Side-chain replacements in a nanobody against an excisionase-family DNA binding domain

The target was a DNA binding domain of the excisionase family: MTKEIFLSGMTADQLSEMIRESLRNELRQLHPEPSAETPNYLTRRETARRLRISLVTLNDWVNRGRIRAHKIGGRVLFCDSDVEAALHRIVPIKSR

The starting binder was a nanobody, numbered sequentially along its chain: QVQLVETGGGLVQPGGSLKLSCAASGSIDNIEETGWYRQAPGKQRELVATMDTEGVILSEDSVKGRFTISRDNAKNTVYLQMNSLKPEDTAVYYCNAMIDDGSWKPYWGQGTQVTVSS

A model of the two together, with the target as the first chain:
Amino acid sequence: MTKEIFLSGMTADQLSEMIRESLRNELRQLHPEPSAETPNYLTRRETARRLRISLVTLNDWVNRGRIRAHKIGGRVLFCDSDVEAALHRIVPIKSR
Amino acid sequence: QVQLVETGGGLVQPGGSLKLSCAASGSIDNIEETGWYRQAPGKQRELVATMDTEGVILSEDSVKGRFTISRDNAKNTVYLQMNSLKPEDTAVYYCNAMIDDGSWKPYWGQGTQVTVSS
Repeated sequence: MTKEIFLSGMTADQLSEMIRESLRNELRQLHPEPSAETPNYLTRRETARRLRISLVTLNDWVNRGRIRAHKIGGRVLFCDSDVEAALHRIVPIKSR
Repeated sequence: QVQLVETGGGLVQPGGSLKLSCAASGSIDNIEETGWYRQAPGKQRELVATMDTEGVILSEDSVKGRFTISRDNAKNTVYLQMNSLKPEDTAVYYCNAMIDDGSWKPYWGQGTQVTVSS
């Protein structure tokens, strides 16, 4: 008896979306979402673009502790809230 | 390892033009950003212009409209076209590459002198 699996009523697009959703769920387990205030992470290129600085400058800021970098799964990432805090620190309120 | 070689520096009169070239060789597949920095005597090294792998450019305000960064991917070469040169542009110009290798180590060339003087 040959084992044949028929995907009745499923298009290639539907199968692709199911696979994509399954991968998304597996990635979510690797990066569990804590409370409703889970921070978004940015790549170093995205971070440099947000701050309008070069990667050389961003690297210097990390080395000097001006911004915190996170190493997750061998990737260097930045918490969105830390990047926003660095923006406010760069443009201090010059009163007045 | 990445090696960077700058060429094209020299002496020019104010209002003149120069084109700098930076040829990259070695382990260049992971370059995320390349660009130009300069250091005048007694000053810190400062950004002039950078370009990332998507062609996004970041430039220092004082050189916008006068300096243009460009890239020839077939030659692994980045250029800095400098027009309307001023004495304030006098500096050693350094090529830089940032590599995605986990170390964040910047790579620098030896620099090329640009002197703008009457």

All structures were computed, and every effect on binding is a prediction drawn from them rather than a measurement.

The first variant carried Thr50Leu in the binder's CDR2, and its predicted binding was far weaker than that of the starting design. Thr50 had only grazed target Ser54, and the leucine variant could not be placed reliably on the target. A larger side chain may not have fitted there. The starting design remained the incumbent.

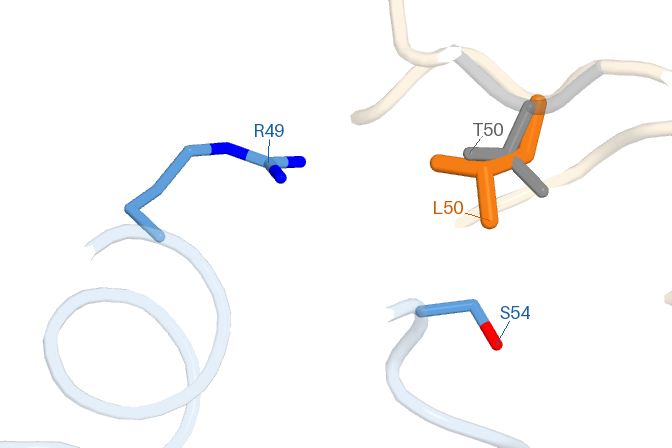
Thr50Leu near target Arg49 and Ser54, overlaid on the earlier pose, with the old side chain gray, the new one orange and target residues blue. Here and below, any dashes link polar atoms that lie close in one sampled model; some don't hold up in repeat predictions, and the text doesn't count them.

With the incumbent as the baseline, Asp52Glu + Met98Tyr lowered predicted affinity. Asp52 in CDR2 had lain against target Arg45 and formed a salt bridge with Arg49, while Met98 in CDR3 had covered target Leu55 and Val56. No dependable pose emerged, so the longer acid and the rigid ring could not be judged separately.

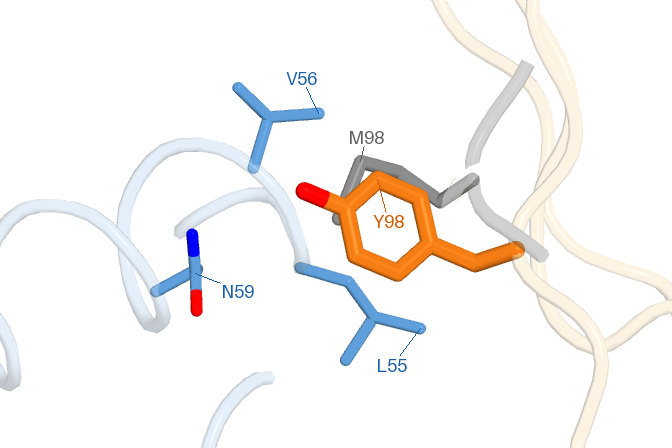
Met98Tyr beside target Leu55, Val56 and Asn59.

When Val56Trp + Trp104Leu was made, modelled recognition of the target improved. In CDR2, Trp56 rested against target Arg49, which the valine had hardly reached; an indole offers a broad face to an arginine side chain. In CDR3, Trp104 had contacted target Arg44, Leu58, Asn59, Val62, Val76 and Phe78, whereas Leu104 kept only Arg44 and Asn59 and lacked the backbone hydrogen bond to the latter. The pose shifted: binder Glu32 switched its salt bridge from target Arg44 to Arg45, which binder Asp52 now also bridged. Neither replacement could be credited alone, and the pair became the incumbent.

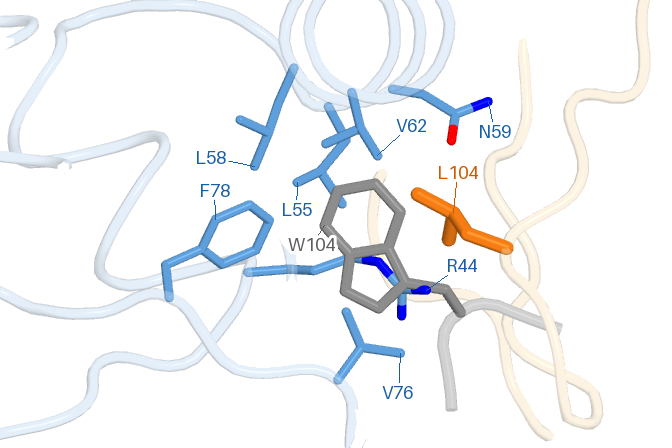
Trp104Leu among target Arg44, Leu55, Leu58, Asn59, Val62, Val76 and Phe78.

Following Glu32Pro + Leu58His, the modelled complex was much less stable. Glu32 in CDR1 had paired with target Arg45, and Leu58 in CDR2 had lain along the target loop of Arg52, Ile53 and Ser54. The variant had no trustworthy pose. Proline may have constrained CDR1, or histidine may have been too polar to stand in for leucine.

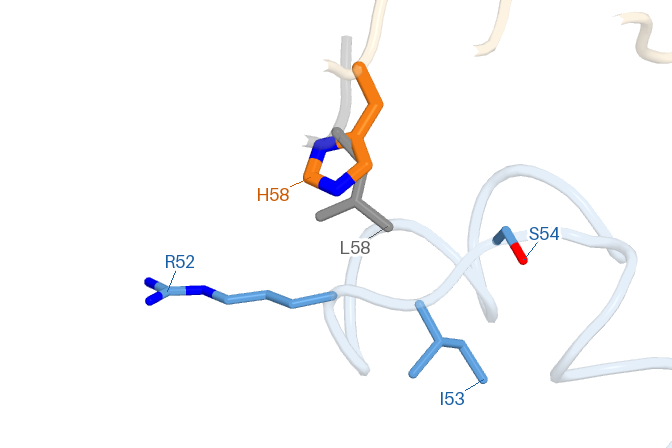
Leu58His beside target Arg52, Ile53 and Ser54.

Judged against the incumbent, the Glu33His + Leu58Met variant had a far looser predicted hold, and its placement was uncertain. Glu33 in CDR1 had contacted target Ser54 and Leu55 and hydrogen-bonded to the Leu55 backbone. Histidine would probably struggle to reproduce that bond, although exchanging the binder's branched Leu58 for flexible methionine could also have contributed.

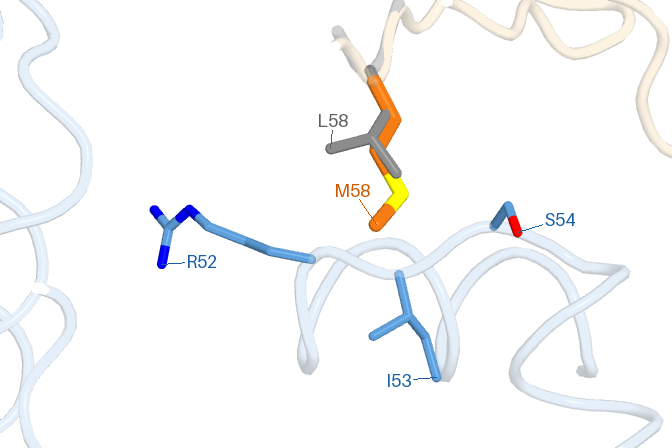
Leu58Met near target Arg52, Ile53 and Ser54, overlaid on the earlier pose.

As a result of Glu32Ala, predicted affinity increased. The salt bridge to target Arg45 disappeared, leaving alanine in faint contact with target Leu55, which binder Leu104 now also reached. Binder Asp52 and Thr53 lost polar contacts with target Arg45, and binder Glu54 lost its bridge to Arg49. These contacts did not readily explain the gain, though removing one acid from a crowded group may have eased repulsion. This variant became the incumbent.

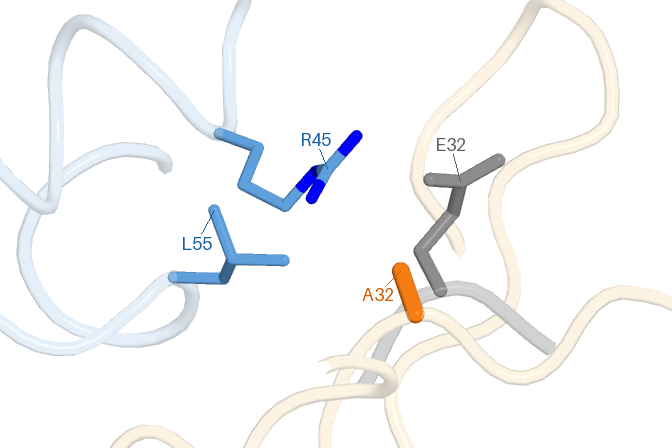
Glu32Ala beside target Arg45 and Leu55.

The next variant carried Ala32Met + Met98Phe, and its computed binding was far weaker than the incumbent's. Met32 pressed more fully against target Leu55, and Phe98 added target Asn59 to Leu55 and Val56. Binder Thr53 and Glu54 regained their polar contacts, but binder Leu104 lost target Leu55 and Asn59. The two bulkier side chains may have crowded it away.

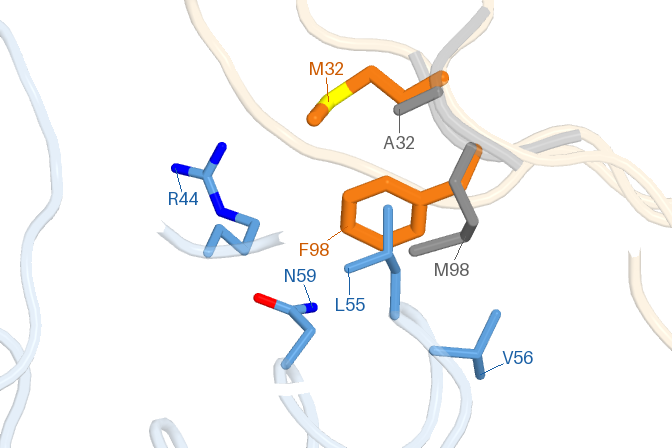
Met98Phe and Ala32Met near target Arg44, Leu55, Val56 and Asn59.

Relative to the incumbent, Glu33Asp + Thr50Ile sharply lowered predicted affinity and left no reliable pose. Aspartate kept the charge of Glu33 but was perhaps too short to reach the backbone of target Leu55. Isoleucine, like leucine earlier, put more hydrocarbon beside target Ser54. Either could have been responsible.

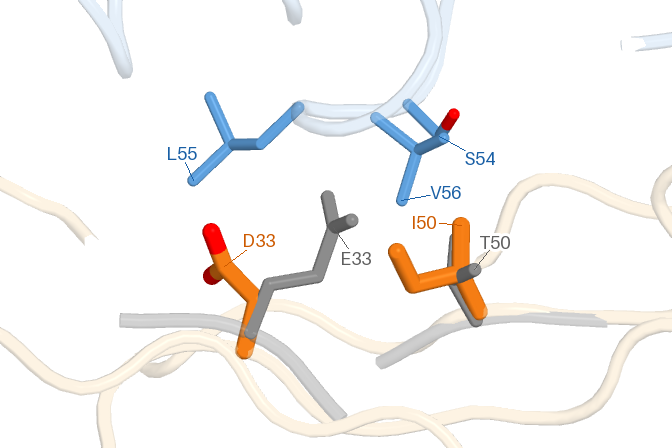
Glu33Asp and Thr50Ile near target Ser54, Leu55 and Val56, overlaid on the earlier pose.

Once Leu58Ile + Ser103Thr was introduced, modelled recognition deteriorated. Binder Ile58 retained target Ile53 but lost Arg52 and Ser54, while Thr103 in CDR3 merely brushed target Arg44, as serine had. The contacts pointed toward position 58, where branching closer to the backbone apparently covered less of the target loop.

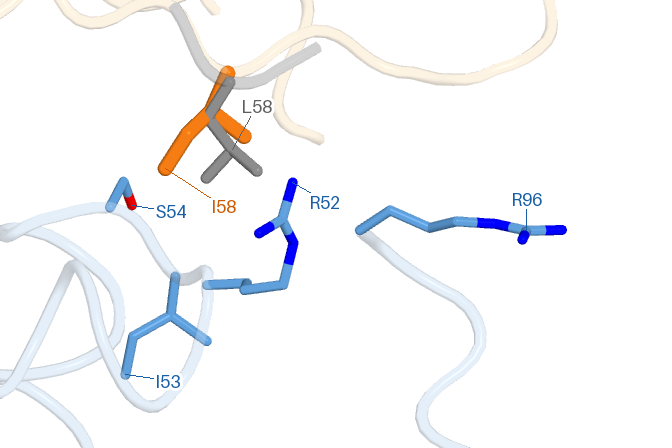
Leu58Ile with target Arg52, Ile53, Ser54 and Arg96.

After Glu54Asp + Gly102Asp, the complex was predicted to be much less stable. In CDR2, Asp54 bridged both target Arg45 and Arg49, where glutamate had bridged only Arg45. In CDR3, Gly102 had skimmed target Arg44, Gly74 and Val76, whereas Asp102 settled against Gly74 alone. The pose shifted, possibly to accommodate a side chain where there had been none, and the extra salt bridge did not compensate.

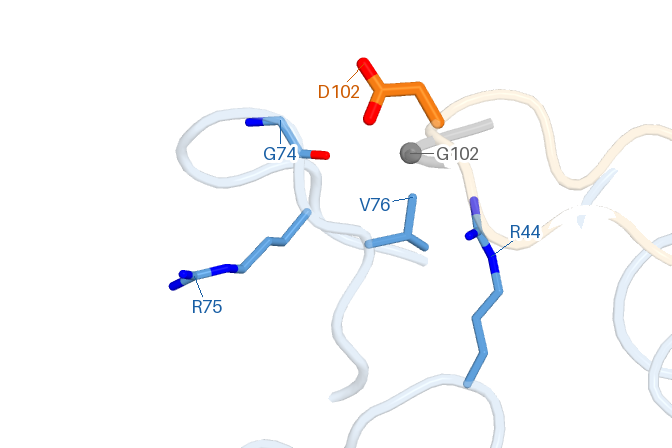
Gly102Asp near target Arg44, Gly74, Arg75 and Val76.

Compared with the incumbent, the Ala32Gly + Met98Leu variant had a much looser computed grip and no credible pose. Glycine removed the methyl group near target Leu55 and may have made CDR1 too mobile. Leucine was nonpolar like methionine, but its branched shape may have fitted target Leu55 and Val56 less well.

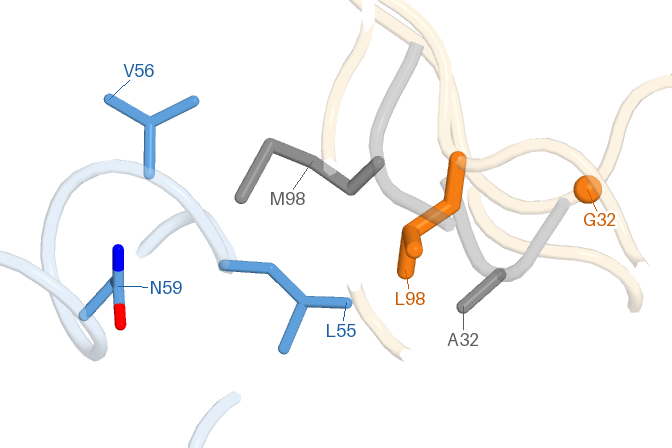
Met98Leu and Ala32Gly near target Leu55, Val56 and Asn59, overlaid on the earlier pose.

As a result of Asp100Gly, predicted affinity decreased. Asp100 in CDR3 had formed a salt bridge with target Arg44, whereas glycine made no lasting contact, and binder Leu104 lost target Asn59. Binder Asp52, Thr53 and Glu54 recovered polar contacts with target Arg45 and Arg49, but these did not offset the loss. This single replacement suggested that the aspartate helped anchor CDR3.

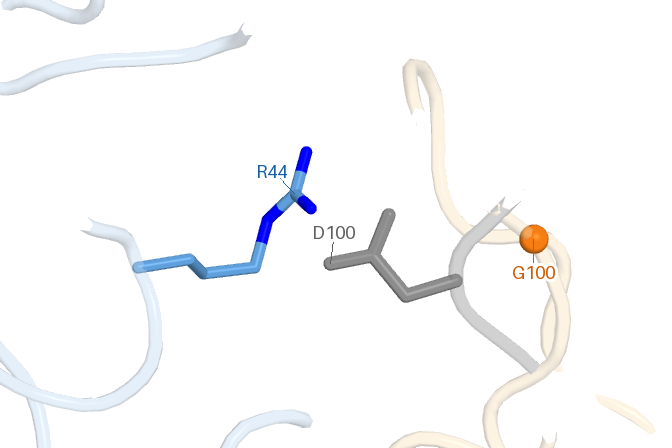
Asp100Gly beside target Arg44.

Binding was next computed for Asp100Thr + Gly102Ala, and it was far weaker than the incumbent's. Threonine could not supply a charge to target Arg44, and alanine added a methyl group where binder Gly102 had approached target Gly74. Both were plausible costs, but no pose was reliable enough to distinguish them.

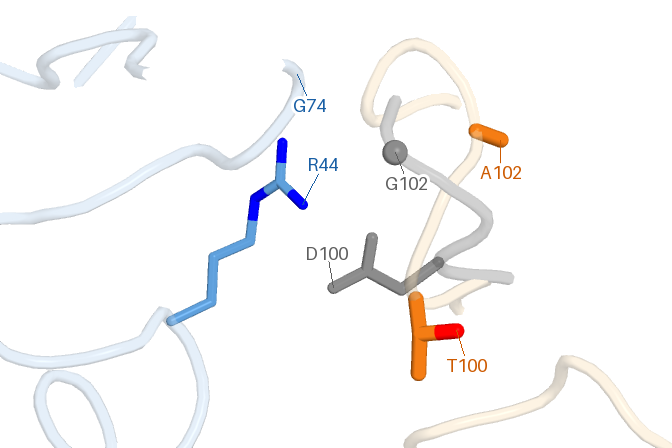
Gly102Ala and Asp100Thr near target Arg44 and Gly74, overlaid on the earlier pose.

Against the same baseline, Thr53Val + Asp100Asn greatly lowered predicted affinity, and the binder's placement was again uncertain. Thr53 in CDR2 had made no persistent target contact in the incumbent. Asparagine preserved the shape of Asp100 without its charge, which fitted a need for an acid opposite target Arg44, although an effect of valine could not be excluded.

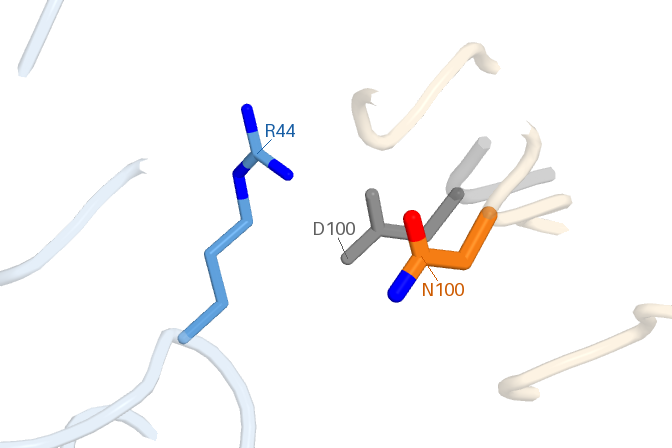
Asp100Asn near target Arg44, overlaid on the earlier pose.

When Ala32Glu + Trp56Tyr was made, modelled recognition worsened. The restored Glu32 only grazed target Arg45 and Leu55 and formed no salt bridge. Tyr56 still lay against target Arg49, with a smaller ring, and binder Glu54 gained packing against target Arg45. The result agreed with the earlier preference for alanine at 32, leaving the effect of tyrosine unresolved.

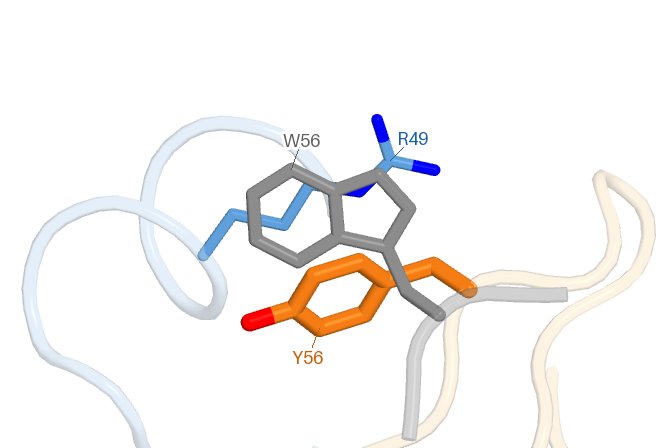
Trp56Tyr beside target Arg49.

Following Asp100Tyr + Leu104Glu, the predicted complex was far less stable. Tyr100 leaned on target Arg44 without a salt bridge, and Glu104 supplied one instead, giving up leucine's contacts with target Leu55 and Asn59. The pose shifted. The acid and the nonpolar contact apparently could not simply trade places.

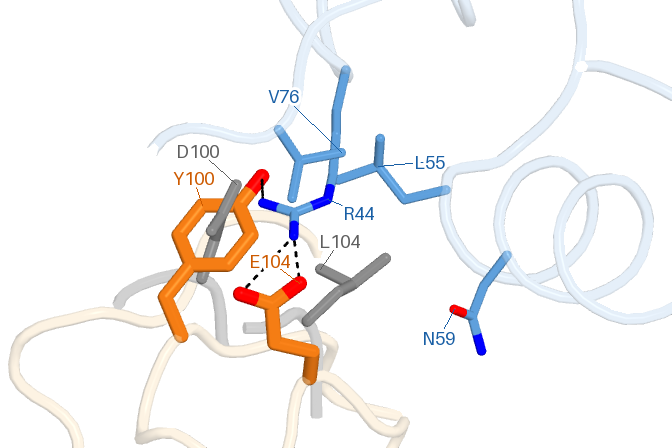
Leu104Glu and Asp100Tyr near target Arg44, Leu55, Asn59 and Val76.

Judged against the incumbent, the Asp52Gln + Thr53Ile variant had a firmer predicted hold. Asp52 had by then only skirted target Arg45 and Arg49. The longer, neutral Gln52 packed against both and hydrogen-bonded to Arg49 and the Arg45 backbone. Ile53 lay against target Arg45, where threonine had made no lasting contact. Binder Ala32 and Glu54 also closed onto that arginine, and Glu54 regained its bridge to target Arg49. The pair probably succeeded by engaging the arginines' hydrocarbon stems as well as their polar groups, and it became the incumbent.

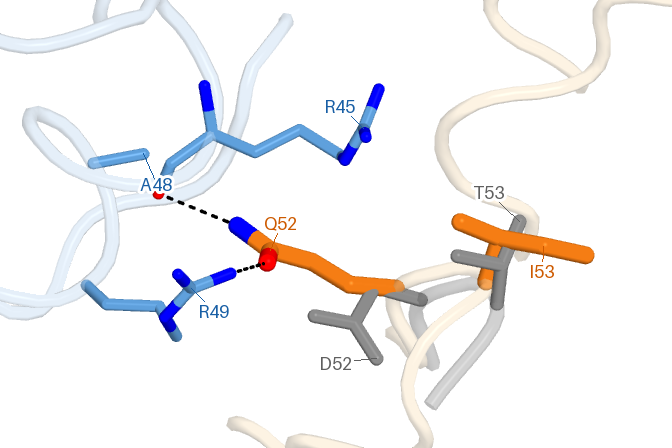
Asp52Gln and Thr53Ile beside target Arg45, Ala48 and Arg49.

The best design overall carried Glu32Ala + Asp52Gln + Thr53Ile + Val56Trp + Trp104Leu. Its interface was modelled with confidence, and its predicted binding far exceeded that of the starting design.

Its sequence was: QVQLVETGGGLVQPGGSLKLSCAASGSIDNIAETGWYRQAPGKQRELVATMQIEGWILSEDSVKGRFTISRDNAKNTVYLQMNSLKPEDTAVYYCNAMIDDGSLKPYWGQGTQVTVSS

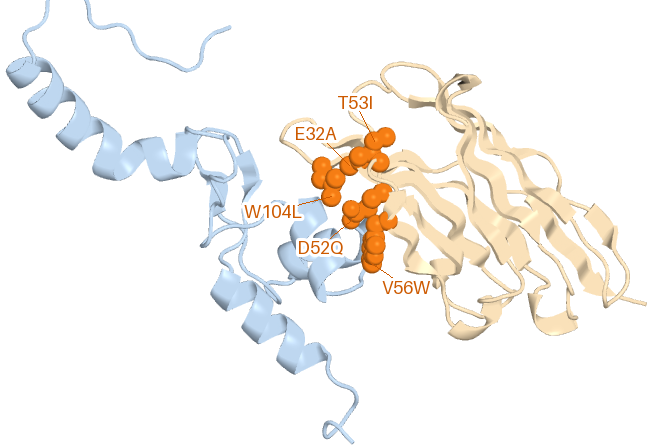
The final complex, with the target pale blue, the binder pale orange and side chains differing from the start as orange spheres.

The predictions favored a binder that met the target's helical arginines with a few well-placed acids and close packing. Target Arg44 was best served by binder Asp100, with nonpolar Leu104 alongside. Target Arg45 and Arg49 suited an acid at binder position 54, a neutral hydrogen-bonding glutamine at 52, nonpolar isoleucine at 53, a broad aromatic ring at 56 and a small alanine at 32. On the neighboring surface, the favored design kept Leu58 along the target's Arg52 to Ser54 loop, Glu33 bonded to the target Leu55 backbone, and flexible Met98 over target Leu55 and Val56. Framework Tyr37 hydrogen-bonded to target Ser54 and joined framework Trp108 against target Val56, though neither was varied.

The predictions disfavored removing the acid at binder position 100, enlarging Thr50 or restoring glutamate at 32. They also argued against replacing binder Glu33, Leu58, Met98 or Gly102, although that evidence came only from paired replacements. Additional salt bridges were not in themselves a reliable route to stronger predicted binding.